# Fitting a nanobody to a bacterial plasmid stabilization protein

The site on this bacterial plasmid stabilization protein poses a mixed chemical problem. Greasy strand residues lie beside threonines, exposed backbone and an acidic loop, so a binder must cover hydrocarbon without stranding polar groups. All structures and binding outcomes here are computed, not measured.

The target: MIQLVWTHTFARTARRFLKRTPHLRGEFEHTLRQLEEDPSHPKLRLHPLKGKLAGKHAVSLTYSHRIVLILALEDDQIILLDVGTHDQAYR

The starting nanobody: DVQLVESGGGLVQPGGSLRLSCAASGDTFNILAMGWYRQAPGKQRELVATIFRDGDTDYADSVKGRFTISRDNAKNTVYLQMNSLRPEDTAVYYCNAIKTLYSGISTSYWGQGTLVTVSS

Structure prediction before any mutation:
């Protein structure tokens, strides 16, 4: 079972995301459960990021929102870094 | 094949300061992040602060404004400057590095831990 590690930045951006888009709470929670169960599930559209974000990955939350993360799978962990729109989540 | 060596722990009075250091050696290419966790007796290990390769930082709310993480890339060393220490900061502090493997999967390396005791 994969442990999700919440960075404190992710906690803040998740709180803001859910306040602004409360109707997406179910999708947000489902996406996190799917990450715990199988991060390679096709629905997640897991992909590596490039450039200054190389080494990080993103999964789709909605057509316009992403969760940015690090796959520390040799430790059975995924480190959650950020959630938001493509431009807001990618720095 | 990354080794992390911590230093700087010790006994201080409340309100005091300490600076922890963590030097990385070995195959340090592709380190994405370095940081600090801490574990107090009877508690789960908690993330304290992280500095990423791109310069972004992340802090626990309980230490924000009091602790500063910084990096010296020439020395492959990260520092945790801890100011205004409180008894609840007492813990073993562990350096952590996250390195990306060729597979694109990352793994963590850990130091041995350094004890910080804040006591009057």
């Amino acid at each position: 079972m994969i442990q999700l590690v919440w960075t404190h930045t992710f906690a803040r951006t998740a709180r803001r995301f859910l306040k602004r888009t409360p109707h997406l709470r179910g999708e947000f929670e489902h996406t996190l459960r799917q990450l715990e169960e199988d991060p390679s599930h096709p629905k997640l559209r897991l992909h590596p990021l490039k450039g200054k974000l190389a080494g990080k990955h993103a999964v789709s939350l909605t057509y316009s929102h992403r969760i940015v993360l690090i796959l520390a799978l040799e430790d059975d962990q995924i480190i959650l870094l950020d959630v938001g729109t493509h431009d807001q989540a990618y720095r | 094949d990354v080794q992390l060596v911590e230093s700087g722990g010790g006994l201080v009075q409340p309100g005091g300061s300490l600076r922890l250091s963590c030097a990385a050696s070995g195959d340090t290419f592709n380190i994405l992040a370095m940081g600090w966790y801490r574990q107090a007796p009877g508690k789960q290990r908690e993330l304290v602060a992280t500095i990423f390769r791109d310069g972004d930082t992340d802090y626990a709310d309980s230490v924000k404004g009091r602790f500063t993480i910084s990096r010296d890339n020439a020395k492959n060393t990260v520092y945790l400057q801890m100011n205004s220490l409180r008894p609840e900061d007492t813990a073993v502090y562990y350096c952590n590095a996250i390195k990306t493997l060729y597979s694109g999967i990352s793994t963590s390396y850990w130091g041995q831990g350094t004890l910080v005791t804040v006591s009057s």

Numbering runs sequentially along each chain, with no antibody scheme. Each trial edits the nanobody and is compared with the template, the best design so far.

## CDR2 and the base of CDR3

Will D56N, D58Y and I98L together let the binder engage the target more strongly?

Prediction: Yes, more strongly, and this becomes the template.

In CDR2, D56 has no steady contact, whereas N56 hydrogen-bonds to target T7 and T9. Y58 trades the aspartate's bonds with target H8 and T9 for packing against V5, and CDR3 position 98 switches from target I79 to I70. The pose shifts too: binder F52 gains target T7 and I70, and framework Y37 bonds to target Q77, while some contacts with H8 and A54 disappear. No single edit can claim the gain.

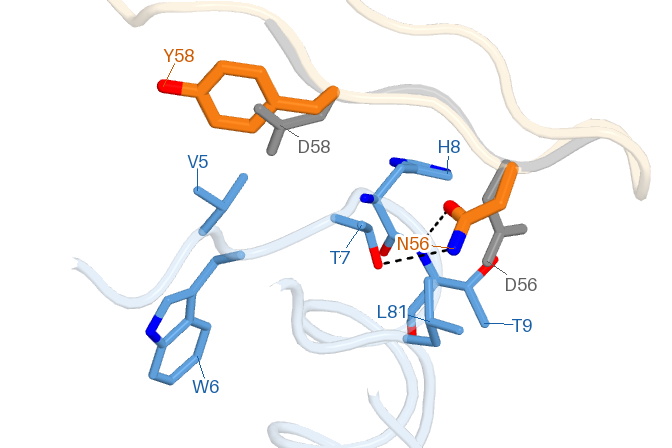
D58Y and D56N near target V5, T7 and T9, with the old binder laid onto the new pose; old side chains are gray, new ones orange and target residues blue. Here and below, any dashes link polar atoms that lie close in one sampled model; the text follows the consensus of the predictions, so the two can differ.

## CDR1 and CDR3

Is L32A, in CDR1, worth making?

Prediction: Probably not; binding is expected to fall.

L32 rests against target G55 and I70. Alanine only grazes I70, and binder L98 loses its contact there as well. The methyl group seems too short to cover this patch.

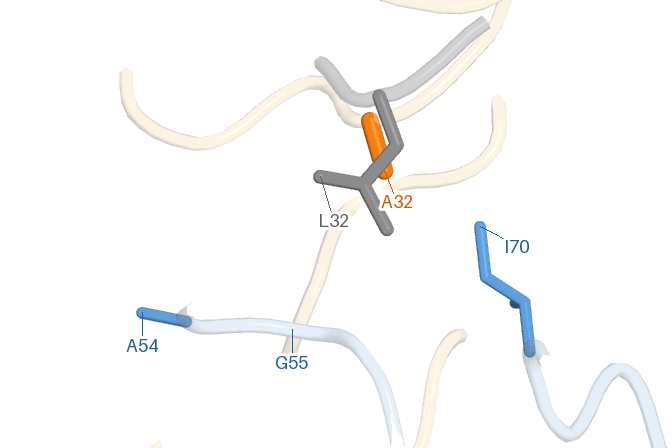
L32A beside target G55 and I70.

For binding, is S108R an improvement or a regression?

Prediction: A large improvement, which the template adopts.

Serine at this CDR3 position hydrogen-bonds to target D75. Arginine lies against D75, forms a salt bridge with it and also bonds to target Q77. A long, positive side chain appears well matched to this acidic edge.

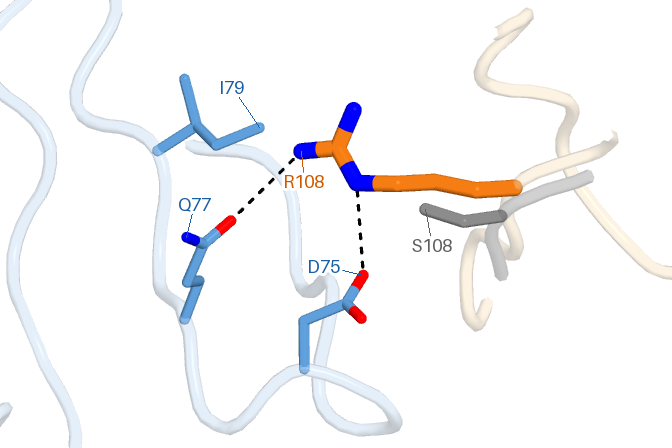
S108R with target D75 and Q77.

Is the T100P variant predicted to be the better binder?

Prediction: Yes, better, so P100 joins the template.

Threonine and proline both sit against target G55, so the contacts don't explain the gain. Proline restricts the backbone and may help hold CDR3 in a useful shape.

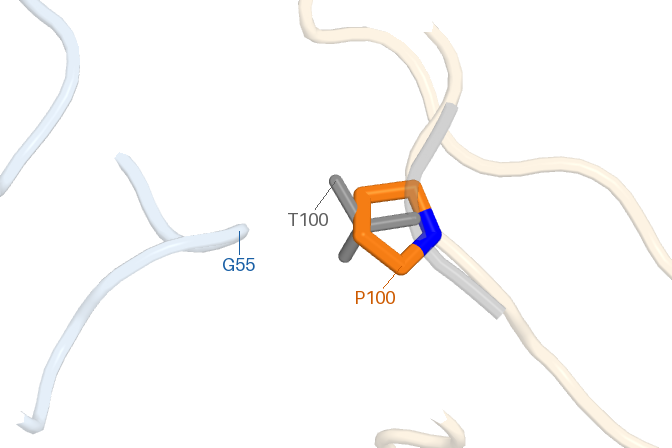
T100P next to target G55.

## Across the CDR loops

True or false: with N56D, T57G and R108S, the binder falls short of the template.

Prediction: True, it binds far less well.

D56 keeps its hydrogen bonds to target T7 and T9 but loses the bond to H8's backbone and the packing against T7. G57 preserves the threonine's backbone pairing with H8. S108 still bonds to target D75, without the salt bridge or the link to Q77, and binder L98 comes off target I70. Undoing S108R plausibly matters, though this trial cannot divide the blame.

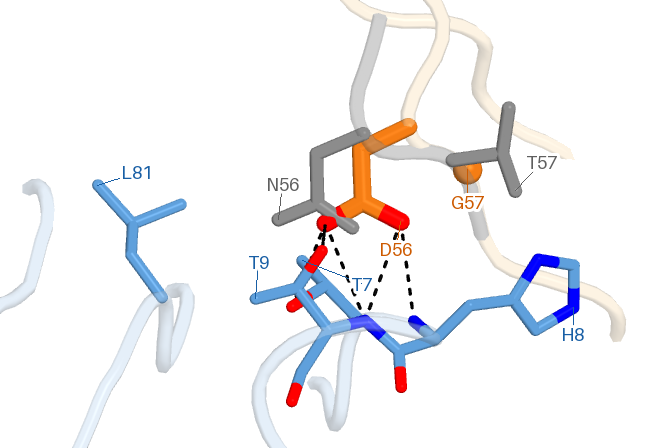
N56D and T57G near target T7, H8 and T9.

Will L32F let the binder engage the target more strongly?

Prediction: No, less strongly.

Phenylalanine keeps leucine's contacts with target G55 and I70 and adds K56, but binder P100 loses touch with G55. The ring may crowd its neighbor. With alanine also worse, this spot seems to suit a medium-sized side chain.

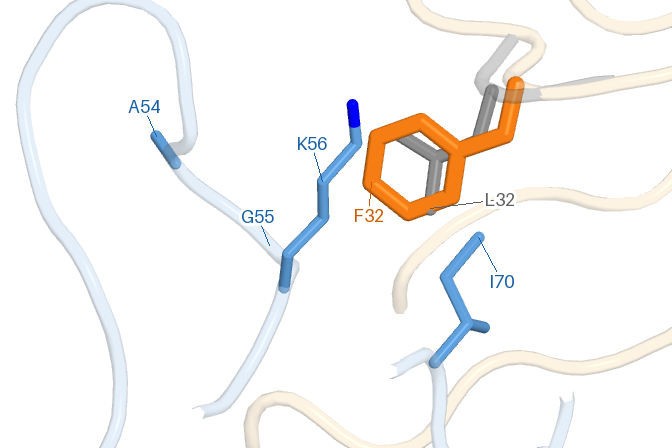
L32F among target G55, K56 and I70.

What about L32R, Y58F and T107M together: worth it?

Prediction: Probably not; a steep fall in binding is expected.

R32 gives up leucine's packing against target G55 and I70 for a hydrogen bond to A54's backbone. F58 meets target V5 just as tyrosine does. In CDR3, methionine cannot replace T107's hydrogen bond to target E74 and only brushes that residue. The changes at 32 and 107 are the likelier culprits, but neither is isolated.

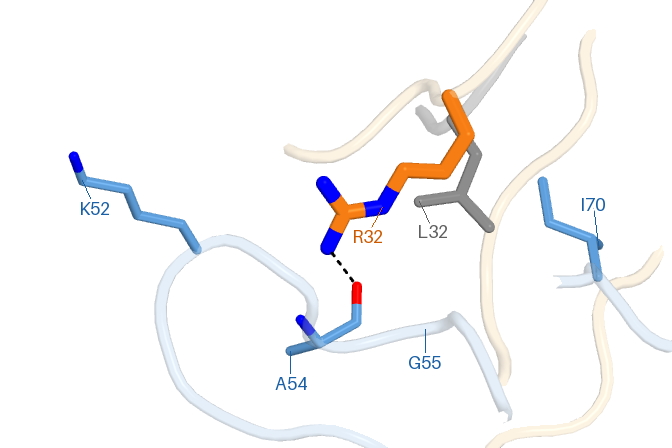
L32R near target A54, G55 and I70.

## CDR2 and the target's strands

Does F52Y mark an improvement or a regression in binding?

Prediction: Neither; it performs on par, and the template keeps F52.

Both rings nestle against target T7, I70, I79 and L81. Binder N56 picks up a hydrogen bond to L81's backbone, with no evident benefit. The shared aromatic ring probably does the work, while the hydroxyl is merely tolerated.

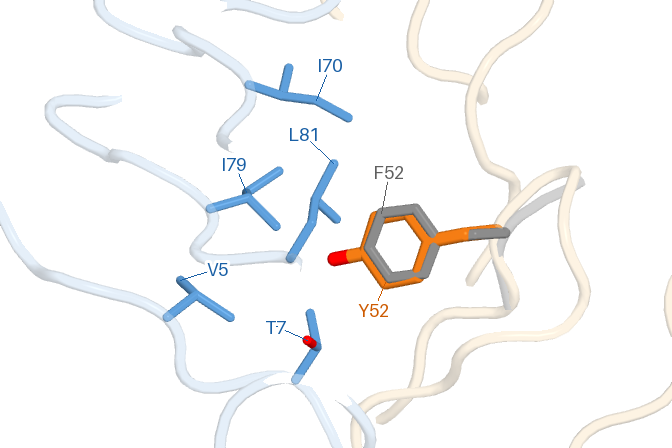
F52Y against target T7, I70, I79 and L81.

Is the variant with N56D alone predicted to be the better binder?

Prediction: No, worse.

Aspartate again bonds to target T7 and T9 but lacks asparagine's bond to H8's backbone and its packing against T7. An amide can both donate and accept hydrogen bonds, whereas a carboxylate only accepts and is costlier to bury, which may explain the loss. The drop is smaller than with T57G and R108S included, suggesting that one or both added to it.

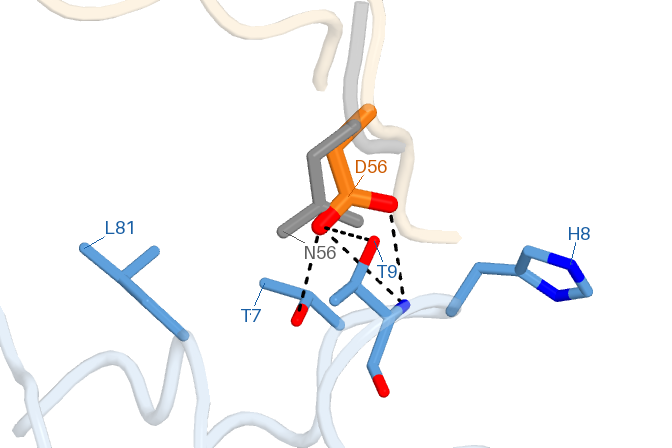
N56D beside target T7, H8 and T9.

## The acidic loop, CDR1 and the I70 patch

True or false: with R108Q, the binder no longer matches the template.

Prediction: True, binding is much weaker.

Glutamine hydrogen-bonds to target D75 and Q77, reaching the same partners as arginine, but it cannot form a salt bridge. Binder N56 also loses its bond to target H8. Since neutral serine and glutamine both trail arginine badly, the positive charge looks decisive.

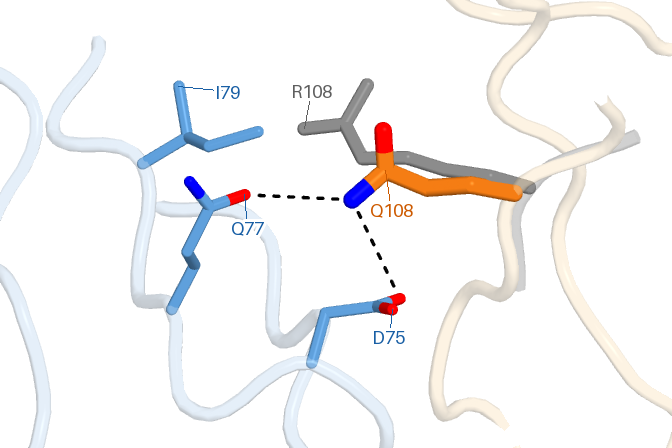
R108Q with target D75 and Q77.

Will F29S let the binder engage the target more strongly?

Prediction: No, about as strongly, so the template stands.

Neither phenylalanine nor serine at this CDR1 position makes steady contact with the target. That likely explains why such a drastic change in chemistry goes unnoticed.

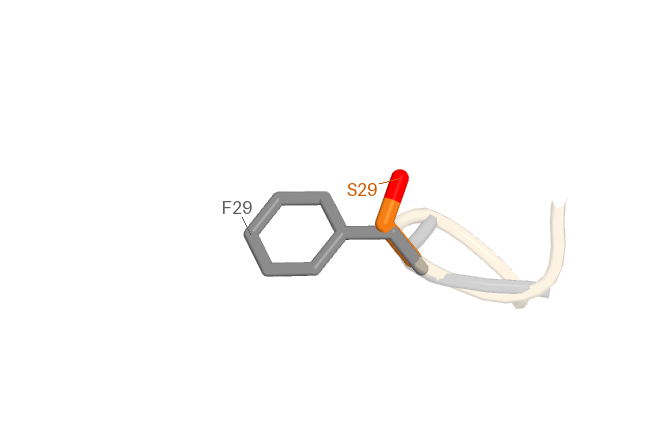
F29S, with no target residue close enough to draw.

Is L98V worth a place in CDR3?

Prediction: Probably not; binding is expected to weaken.

Leucine presses against target I70, while valine, a carbon shorter, hardly reaches it. Being hydrophobic is apparently not enough here; the side chain must also span the gap.

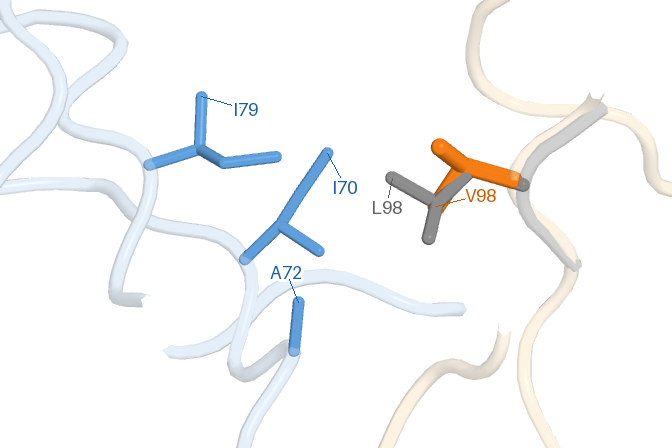
L98V near target I70, A72 and I79.

## CDR2 and the length of CDR3

Do Y58R, L101F and G104L add up to an improvement or a regression in binding?

Prediction: A large regression.

In the template, Y58 covers target V5, while L101 and G104 just skim target E74 and H57. The variant yields no reliable pose, so its contacts are unknown. Charge beside V5 or extra bulk in CDR3 could be responsible.

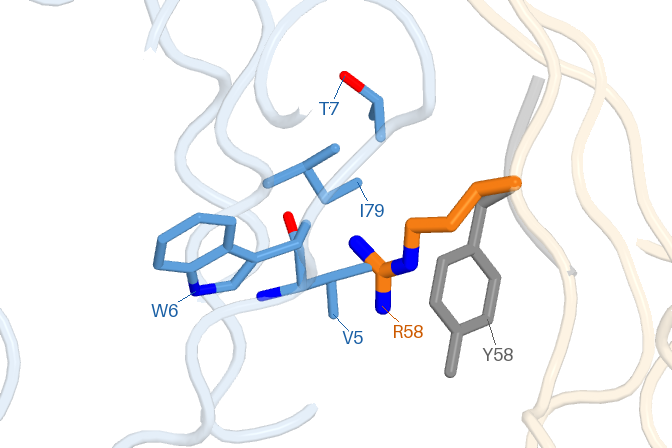
Y58R near target V5 and T7, with the variant laid onto the earlier design's pose.

Is the variant with N56L, T57D and T107R predicted to be the better binder?

Prediction: No, far worse.

L56 forfeits asparagine's hydrogen bonds to target T7, H8 and T9, and D57 loses the backbone pairing with H8. R107 turns threonine's hydrogen bond with target E74 into a salt bridge. Elsewhere, binder R53 and D54 gain target A54 and K56 respectively, Y58 moves from target V5 to T7, and Y37 releases target Q77. The new salt bridges apparently cannot offset the disrupted CDR2 network, though no edit is tested alone.

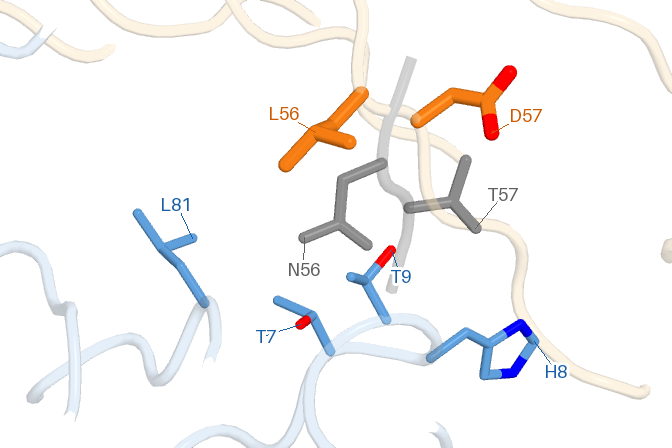
N56L and T57D near target T7, H8 and T9.

True or false: with L101N, the binder holds the target less well than the template does.

Prediction: False; it binds just as well, and the template is unchanged.

Leucine and asparagine each make only glancing contact with target E74, and binder T107 settles against E74 without changing the outcome. Position 101 seems peripheral enough to accept either chemistry.

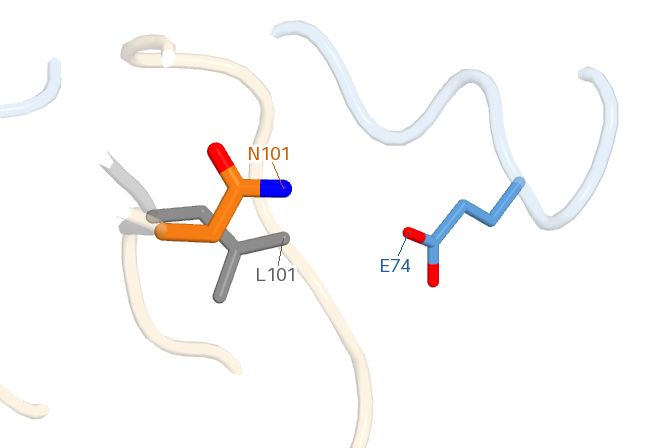
L101N beside target E74.

Will F52S, L98Y and I105P let the binder engage the target more strongly?

Prediction: No, far less strongly.

The template's F52 covers target T7, I70, I79 and L81, L98 meets I70, and I105 lies against L71 and L73. The variant cannot be placed with confidence. Removing a ring, enlarging position 98 and constraining the CDR3 backbone could each spoil the fit, and their effects cannot be separated.

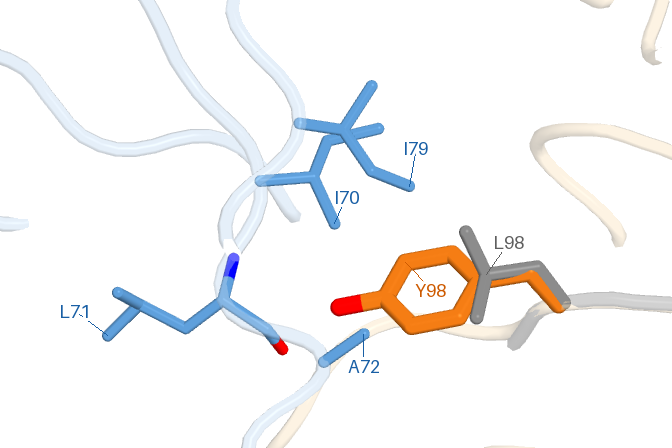
L98Y near target I70 and I79, with the variant laid onto the earlier design's pose.

## The whole interface

The best design carries D56N, D58Y, I98L, T100P and S108R. It is predicted to bind far better than the starting nanobody, through a confidently modelled interface.

Its sequence: DVQLVESGGGLVQPGGSLRLSCAASGDTFNILAMGWYRQAPGKQRELVATIFRDGNTYYADSVKGRFTISRDNAKNTVYLQMNSLRPEDTAVYYCNALKPLYSGISTRYWGQGTLVTVSS

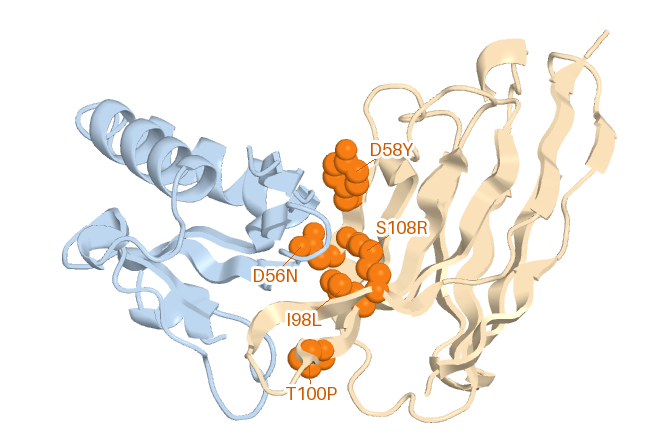
The final complex, with the target pale blue, the binder pale orange and side chains that differ from the start as orange spheres.

So what does this target want? On its hydrophobic surface, the predictions favor well-fitted side chains: leucines at binder positions 32 and 98 against target I70, and phenylalanine or tyrosine at 52 over I70, I79 and L81. Binder Y58 and I105 extend that cover to target V5, L71 and L73, though neither is tested alone. Proline is preferred to threonine at 100.

At the polar edges, they favor arginine at binder position 108, facing target D75 and Q77, and asparagine at 56, bonding to target T7, H8 and T9. Backbone pairing from binder T57 and S106 and hydrogen bonds from Y37 and T107 complete the interface. Positions 29 and 101 tolerate the polar replacements tried.

The predictions argue against shrinking either leucine, putting a bulky ring at 32, placing an acid at 56 or removing the positive charge at 108.